# Side-chain replacements in an antibody Fv modelled against a heavy-metal-associated domain

The starting design is an antibody Fv modelled on a heavy-metal-associated domain-containing protein from Sporomusaceae. All structures and effects described here come from computation, and none has been measured experimentally.

Target sequence: MSQQTVFTFTIEGMACNGCRSKAEKALQTVPGVALASVDLASKQARVEGNVSLPLLRQRIEDLGFTTLVQ

Starting design: VH: QVQLVQSGPEVKKPGTSMKISCKASGFTLTNYAIQWVRQARGQRLEWIGWILPKSGITNYAQKFQERVTITRDMSTSTAYMELSSLRSEDTAVYYCAAAFEEFFAYAYWGQGTLVTVSS VL: DIQMTQSPSSLSASVGDRVTITCRASQSVDDSLNWYQQKPGRAPKLLIYAASKLQSGVPSRFSGSGSGTDFTLTISSLQPEDFATYYCQQNFSDTYTFGQGTKLEIK

This is the structural model for those sequences.
């Protein structure tokens, strides 16, 4: 069984409550994602899964948001 | 005390541009969202756009997309809205408003800026 | 864009009345709905955010309810200072929209 990896990154550009839900759903649809959550107050996305960070960031950036990695 | 102070009224000719400032006093723009709203005499409130000042990311109503630019200067805690190619229909009071980004509860409003467009 | 329709467009009421104003969205906005009061010549004042949360400093006679597409602002006992125009605004989508407003006149 593949080990799951945990990713966290910041999403900028969310100025609405539906923005959180949209970003969260976009991450949840990425193949290999087991769990995804987006918190509006902290602007943090947390993703668990067998998936690449570049793909996760691309899906968010396709929505028109900006991503930042520490 | 927390407040938003807007620049003074303007009289403009059709085809020119105007730019309104909205200065935050008693707080910094970090972690706030700013919206711009206008209201022509006797008309409803009309949303123009928002900016997230920390990142500089904006979004505009489709009606204004080709003519509006919203910016900020973080060093002075000031947001700006510029509207180009002015027409008589742009005569209105323009407001800025600020919200904490958690719920986008726009609790802070500027006093409004009357812009009059006439030949 | 999400259309916001307020009803009624205007109403008259007496001091002490219970007043109800509605706002309907063309699609679900969950609870992402603000209510504002605006008096002539003044900036809007936030009353309610997130459909039902009372803004600090707003009298408890104001309340908001609803979710999805149908929202209500209620003033439980109308006061003379409540004569104003009331607006709803959705901030569910990244393109906000206002209702057309409801003018409340005191008899």
């Amino acid at each position: 069984m593949s080990q799951q990896t945990v990713f966290t990154f910041t999403i900028e550009g969310m100025a609405c409550n539906g923005c959180r839900s949209k970003a969260e759903k976009a991450l949840q649809t990425v193949p290999g994602v087991a769990l995804a959550s987006v918190d509006l107050a902290s602007k943090q996305a947390r993703v668990e899964g067998n998936v690449s960070l570049p793909l996760l960031r691309q899906r968010i950036e396709d929505l028109g948001f900006t991503t930042l990695v520490q | 005390q927390v407040q938003l102070v807007q620049s003074g009224p303007e009289v403009k000719k059709p085809g020119t541009s105007m730019k309104i400032s909205c200065k935050a006093s008693g707080f910094t723009l970090t972690n706030y969202a700013i919206q711009w709203v206008r209201q022509a005499r006797g008309q409803r409130l009309e949303w123009i756009g928002w900016i997230l000042p920390k990142s500089g990311i904006t979004n505009y109503a489709q009606k204004f997309q080709e003519r509006v630019t919203i910016t900020r200067d973080m060093s002075t805690s000031t947001a700006y809205m510029e509207l180009s190619s002015l027409r008589s229909e742009d005569t209105a009071v323009y407001y800025c408003a600020a919200a904490f980004e958690e719920f986008f509860a726009y609790a802070y409003w500027g006093q409004g800026t009357l812009v009059t467009v006439s030949s | 864009d999400i259309q916001m329709t307020q009803s009624p467009s205007s109403l008259s009421a007496s001091v002490g009345d219970r007043v109800t104003i509605t706002c309907r969205a063309s699609q679900s906005v969950d609870d992402s709905l603000n209510w504002y009061q605006q008096k002539p010549g003044r900036a809007p004042k936030l009353l309610i955010y997130a459909a039902s949360k009372l803004q600090s400093g707003v009298p408890s006679r104001f309340s908001g309810s609803g979710s999805g597409t149908d929202f209500t602002l209620t003033i439980s006992s109308l006061q003379p200072e409540d004569f104003a125009t009331y607006y709803c605004q959705q901030n569910f989508s990244d393109t906000y929209t206002f209702g057309q407003g409801t003018k409340l006149e005191i008899k």

Heavy- and light-chain residues carry the prefixes H: and L:, while target residues have none. Numbering runs sequentially along each chain and follows no antibody scheme.

The Fv sits over the target loop from G13 to N17. In CDR-H2, H:W50 rests on A15, H:L52 on G13 and A15, and H:I57 on E12 and G13. In CDR-H3, H:E101 forms a salt bridge with K43, H:E102 lies against A41, and H:F104 covers A15, C16 and L40. CDR-L3 supplies hydrogen bonds, from L:Y96 to the A15 backbone and from the main chains of L:N91 and L:F92 to those of N17 and G18. Each replacement is made in, and compared with, the best design so far, called the template.

## 1. L:S93D

With L:S93D in CDR-L3, predicted affinity rises. The serine only grazes C16, and the aspartate lightly touches both C16 and the helical residue K22, against which L:F92 now packs. No salt bridge appears, but a negative charge near the lysine may be favorable even without one. This design becomes the template.

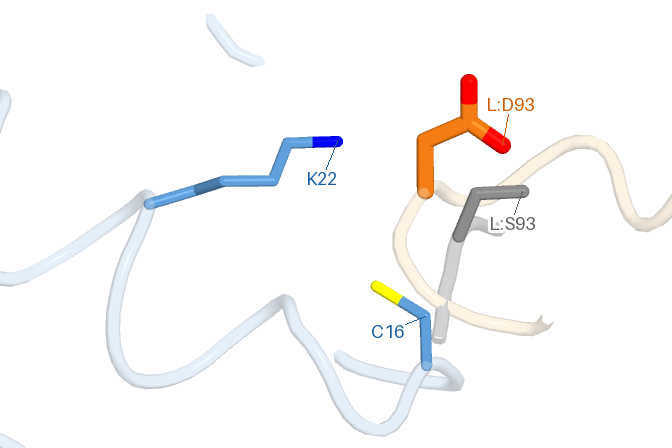
L:S93D beside C16 and K22, with the old side chain in gray, the new one in orange and target residues in blue. Here and below, any dashes link polar atoms that lie close in one sampled model; the description keeps to bonds found in a majority of the models.

## 2. L:D94L

L:D94L outperforms the template in silico by a wide margin. Where the aspartate merely brushes C16, the leucine packs against C16 and the loop residues G64 and F65. This largely nonpolar patch probably suits a hydrocarbon side chain better than a carboxylate, which is costly to withdraw from water. The L:F92 backbone also gains a hydrogen bond to K22, while H:F104 loses its packing on L40. The leucine is carried forward.

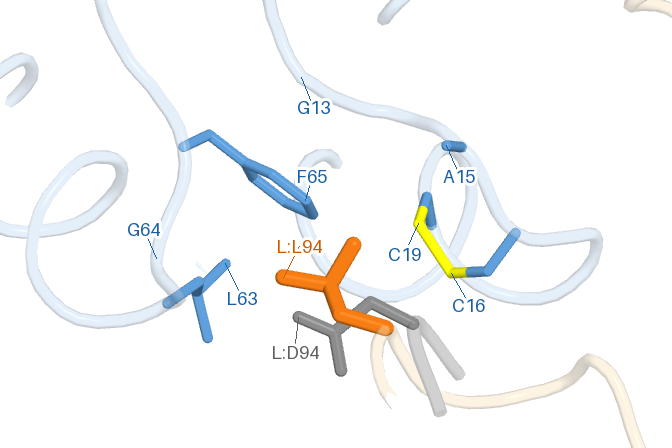
L:D94L with surrounding target residues, including C16, G64 and F65.

## 3. L:Y96I

The L:Y96I design is inferior by the score. In the template, this CDR-L3 tyrosine hydrogen-bonds to the A15 backbone and lies against C16. Isoleucine, shorter and without a hydroxyl, makes no persistent target contact. New packing between L:L94 and C19 apparently fails to compensate, and the tyrosine stays.

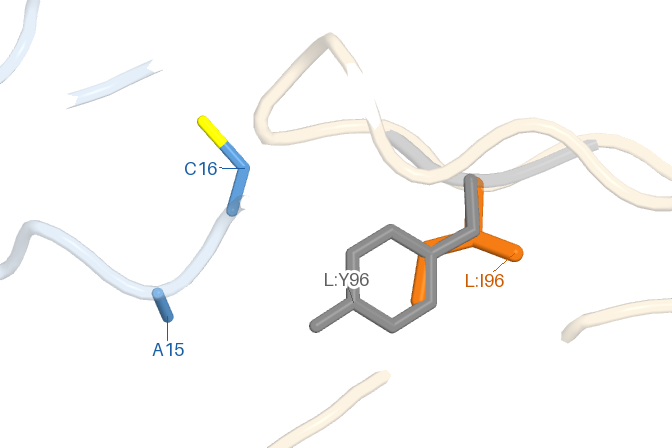
L:Y96I next to A15 and C16.

## 4. L:F92D

L:F92D is predicted to be advantageous. The phenylalanine packs on G18 and K22 in the target helix. Aspartate gives up that packing, keeps the main-chain hydrogen bond to K22 and adds a salt bridge to the same lysine. In CDR-L1, L:D31 also gains a hydrogen bond to N17. Pairing with the lysine's charge seems more valuable than covering it with a ring. The template now contains L:S93D+L:D94L+L:F92D.

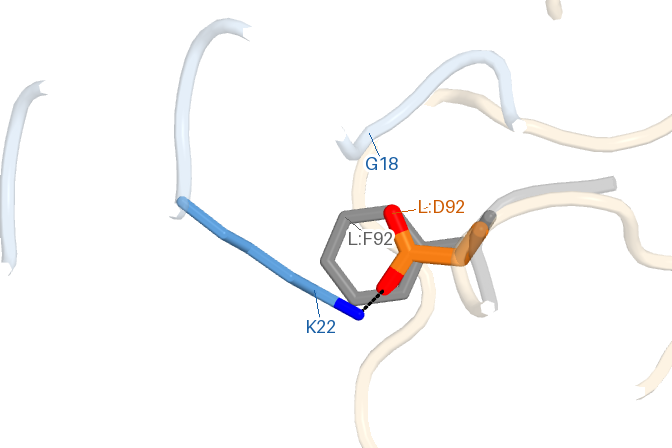
L:F92D alongside G18 and K22.

## 5. H:S55M

H:S55M in CDR-H2 leaves predicted affinity essentially unchanged. Serine only just reaches the strand residue E12, whereas the longer methionine packs against it. Nonpolar contact with a charged glutamate may be worth little, and the replacement is not adopted.

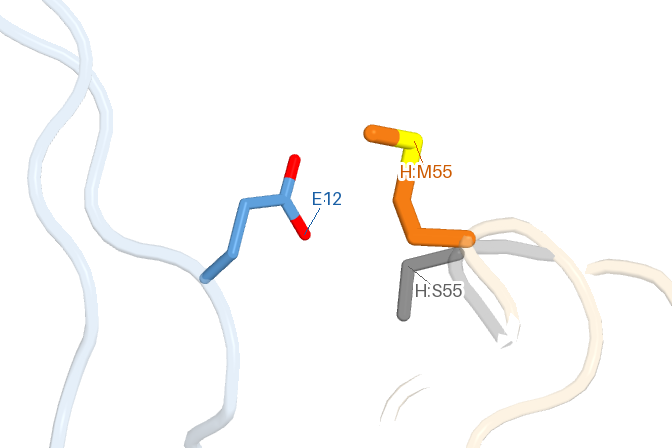
H:S55M near E12.

## 6. L:D30E

L:D30E is predicted to be tolerated, with no clear gain. The CDR-L1 aspartate has no lasting target contact, while glutamate, one methylene longer, forms a salt bridge with K25. Such a pair may gain little if water competes for both charges and two flexible side chains must be held still. The template keeps its aspartate.

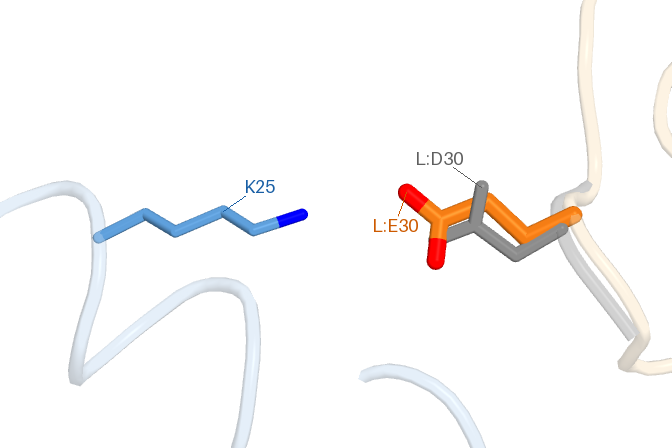
L:D30E and the target's K25.

## 7. L:N91Q

Predicted affinity falls with L:N91Q. The asparagine in CDR-L3 shares a backbone-to-backbone hydrogen bond with N17, whereas the glutamine only skims A15, C16 and N17. L:S32 also loses its hydrogen bond and packing with N17, although H:S55 gains packing on E12 and L:L94 on C16. Since the amide group is conserved, the extra length probably disturbs the fit around N17. Asparagine is retained.

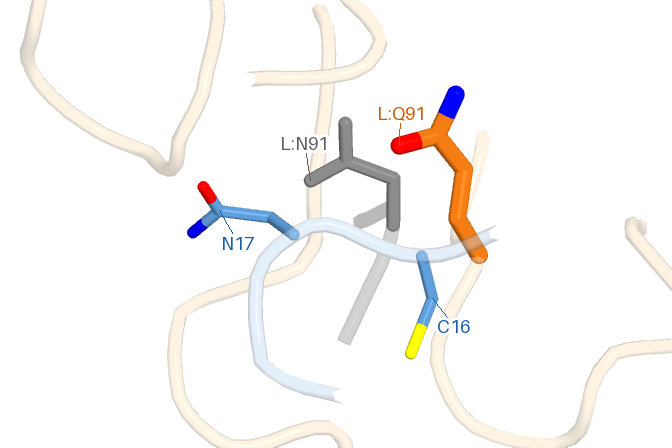
L:N91Q beside C16 and N17.

## 8. L:D93L

L:D93L underperforms severely in silico. The aspartate touches C16 and K22 only lightly, and the leucine packs on K22 and F65, so the added contact does not explain the result. Aspartate is preferred to both serine and leucine here, which suggests that its charge near K22 matters more than close packing. It remains in the template.

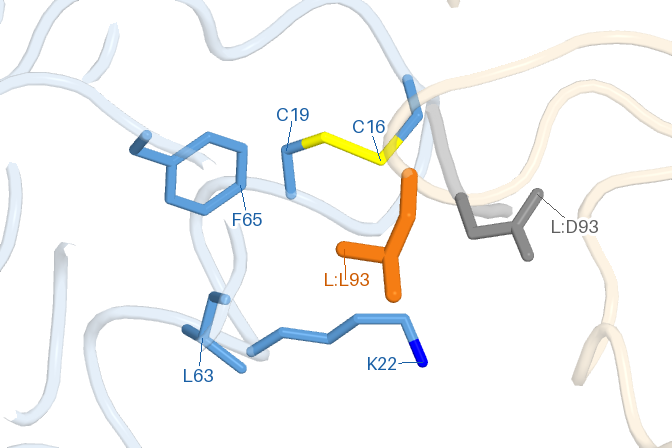
L:D93L among target residues including C16, K22 and F65.

## 9. L:Y96N

L:Y96N is predicted to be highly damaging. The tyrosine's hydrogen bond to the A15 backbone disappears, and the asparagine finds no stable contact in its place. An amide can form hydrogen bonds, but this one is probably too short to span the distance covered by the ring and hydroxyl. The replacement is discarded.

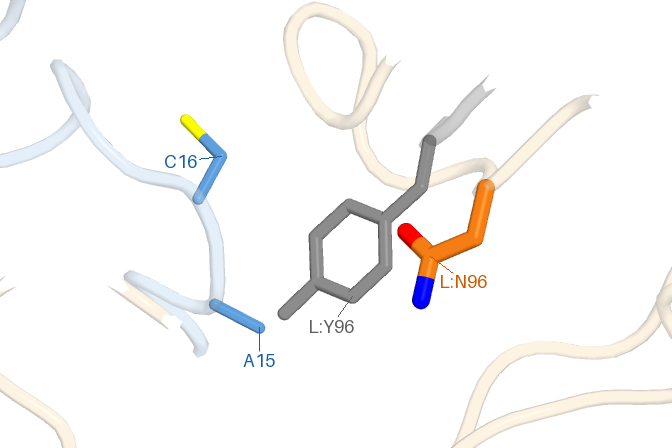
L:Y96N with A15 and C16.

## 10. H:E102L

The H:E102L design is far inferior by the score. In the template, this CDR-H3 glutamate makes only glancing contact with N17 and L40. The leucine variant cannot be placed reliably on the target, so no new contacts can be assigned. The glutamate may support the loop's shape or charge balance, but its sparse contacts leave the loss unexplained. It is kept.

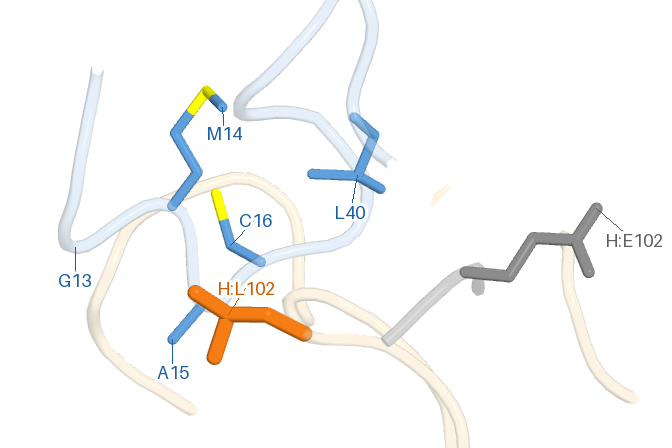
H:E102L near the G13–C16 loop and L40, with the variant superimposed on the template's pose.

## 11. H:W50Y

H:W50Y underperforms the template in silico. Tyrosine preserves the tryptophan's packing on A15 and adds a hydrogen bond to the G13 backbone. Elsewhere, H:F104 gains packing on M14 and L40, and L:L94 on C16, but H:I57 loses its packing on G13 and the salt bridge between H:E101 and K43 breaks. The smaller ring may let the interface shift at a cost greater than these gains. Tryptophan stays in CDR-H2.

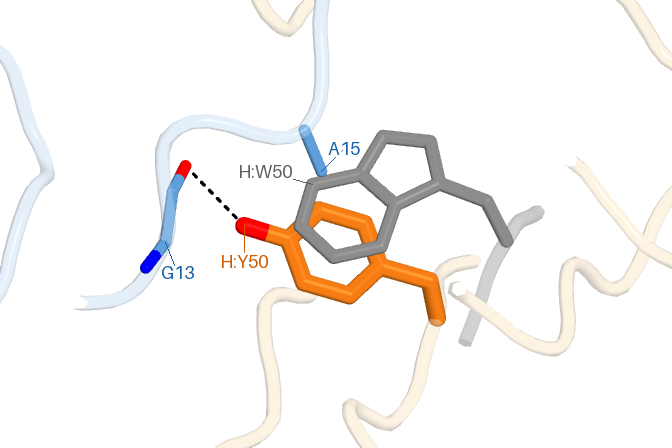
H:W50Y beside G13 and A15.

## 12. H:F104N

Predicted affinity falls steeply with H:F104N. The CDR-H3 phenylalanine covers A15 and C16. Asparagine still packs on C16 and hydrogen-bonds to its backbone, but no longer packs on A15. H:E102 gains packing on L40, and L:L94 on C16. The new polar bond appears a poor exchange for a broad nonpolar face over these small residues, and the template is unchanged.

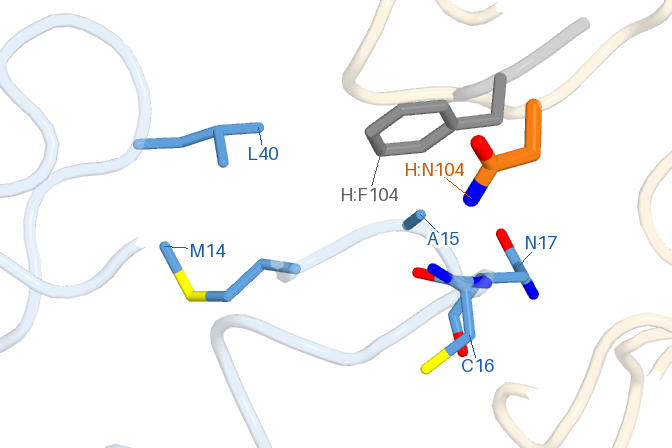
H:F104N beside the M14–N17 stretch and L40.

## 13. L:Y96D

L:Y96D is predicted to be strongly damaging. It removes the hydroxyl that bonds to the A15 backbone, and the variant yields no dependable binding pose. A short, charged side chain is plausibly ill suited to a site that calls for reach toward an uncharged loop, although the uncertain structure cannot confirm this. Tyrosine is retained.

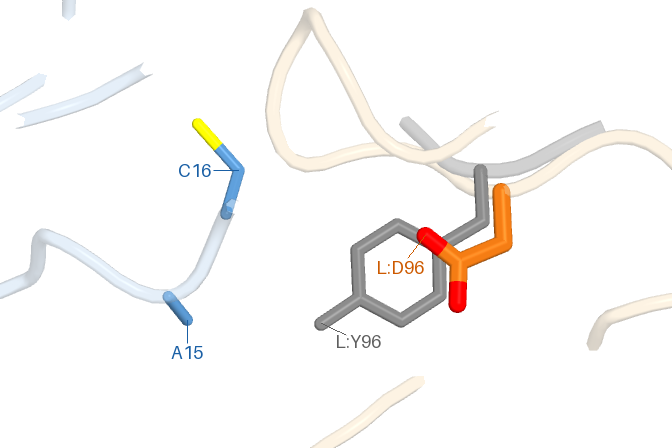
L:Y96D near A15 and C16, with the variant overlaid on the template's pose.

## 14. H:F103Y

H:F103Y performs on a par with the template in silico. Phenylalanine and tyrosine alike make only marginal contact with N17 from this CDR-H3 position. The added hydroxyl finds no target partner, which is consistent with the neutral result. The replacement is not carried forward.

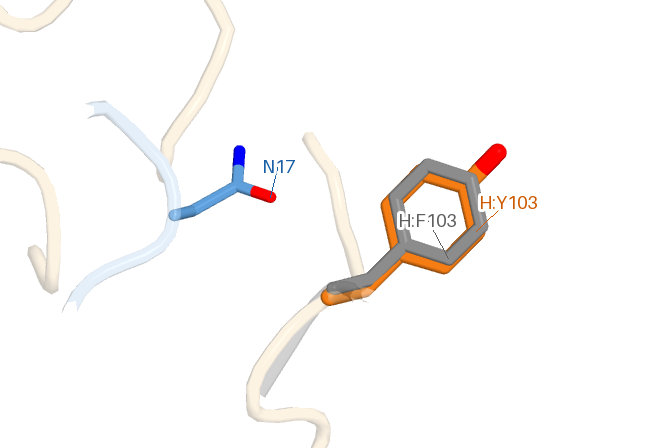
H:F103Y near N17.

## 15. L:Y96A

With L:Y96A, predicted affinity drops sharply. Alanine loses the hydrogen bond to the A15 backbone and has no sustained target contact, and the bond between L:D31 and N17 is also lost. Isoleucine, asparagine, aspartate and alanine all fall short here despite their different chemistry, suggesting a need for tyrosine's combination of length, ring and hydroxyl. The tyrosine again stays.

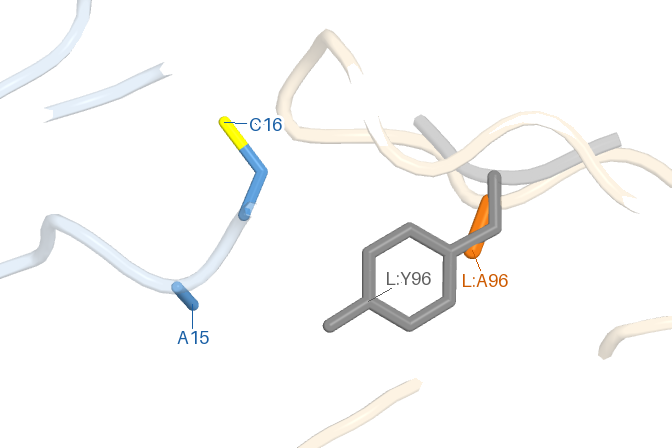
L:Y96A facing A15 and C16.

## 16. L:D92L

L:D92L is greatly inferior by the score. The aspartate's salt bridge and main-chain hydrogen bond to K22 give way to leucine packing on N17 and a main-chain bond to S21, while L:D31 loses its bond to N17. These changes suggest that the binder sits differently once the charge pair is gone. Aspartate, favored over both phenylalanine and leucine, is kept.

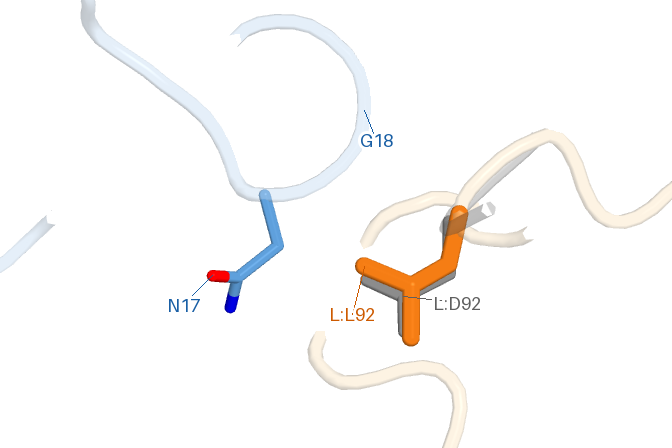
L:D92L near N17 and G18, with the template superimposed on the variant's pose.

## 17. H:F104V

H:F104V lowers predicted affinity. The phenylalanine's packing on A15 and C16 is lost, and valine only brushes N17. The penalty is milder than with asparagine, so nonpolar character may help, but valine seems too small to cover the loop. Phenylalanine is retained.

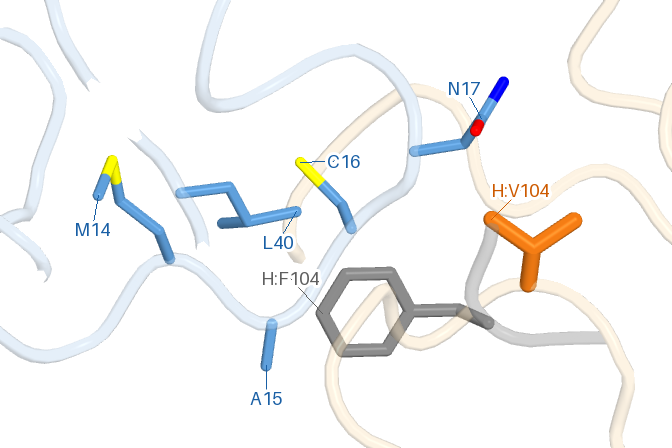
H:F104V with the M14–N17 stretch and L40.

## The final design and what the target favors

The best design is L:F92D+L:S93D+L:D94L, with all its replacements in CDR-L3. It is far superior to the starting design by the score, and its interface is predicted with moderate confidence.

Final design: VH: QVQLVQSGPEVKKPGTSMKISCKASGFTLTNYAIQWVRQARGQRLEWIGWILPKSGITNYAQKFQERVTITRDMSTSTAYMELSSLRSEDTAVYYCAAAFEEFFAYAYWGQGTLVTVSS VL: DIQMTQSPSSLSASVGDRVTITCRASQSVDDSLNWYQQKPGRAPKLLIYAASKLQSGVPSRFSGSGSGTDFTLTISSLQPEDFATYYCQQNDDLTYTFGQGTKLEIK

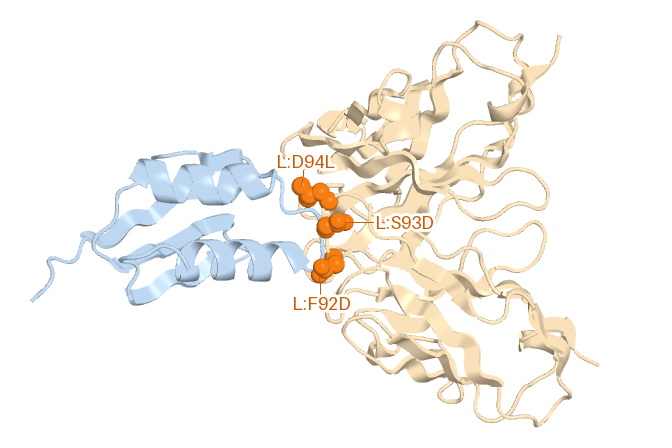
The final complex, with the target in pale blue, the binder in pale orange and the side chains changed from the start as orange spheres.

The predictions favor large aromatic side chains around A15 and C16: tryptophan at H:50, phenylalanine at H:104, and tyrosine at L:96 to reach the A15 backbone. H:L52 and H:I57 complete the cover over G13, and H:E101 pairs with K43, although these positions are not varied. N17 is held by hydrogen bonds from L:D31, L:S32 and the backbone of L:91, where asparagine is preferred to the longer glutamine.

Along CDR-L3, the favored chemistry follows the target surface, with aspartates at L:92 and L:93 near K22 and a leucine at L:94 against G64 and F65. The predictions argue against shrinking the aromatics at H:50, H:104 and L:96, returning aspartate to L:94, or substituting leucine for the acids at L:92, L:93 and H:102. Extra contacts with E12 or K25, and a hydroxyl at H:103, bring no clear predicted benefit.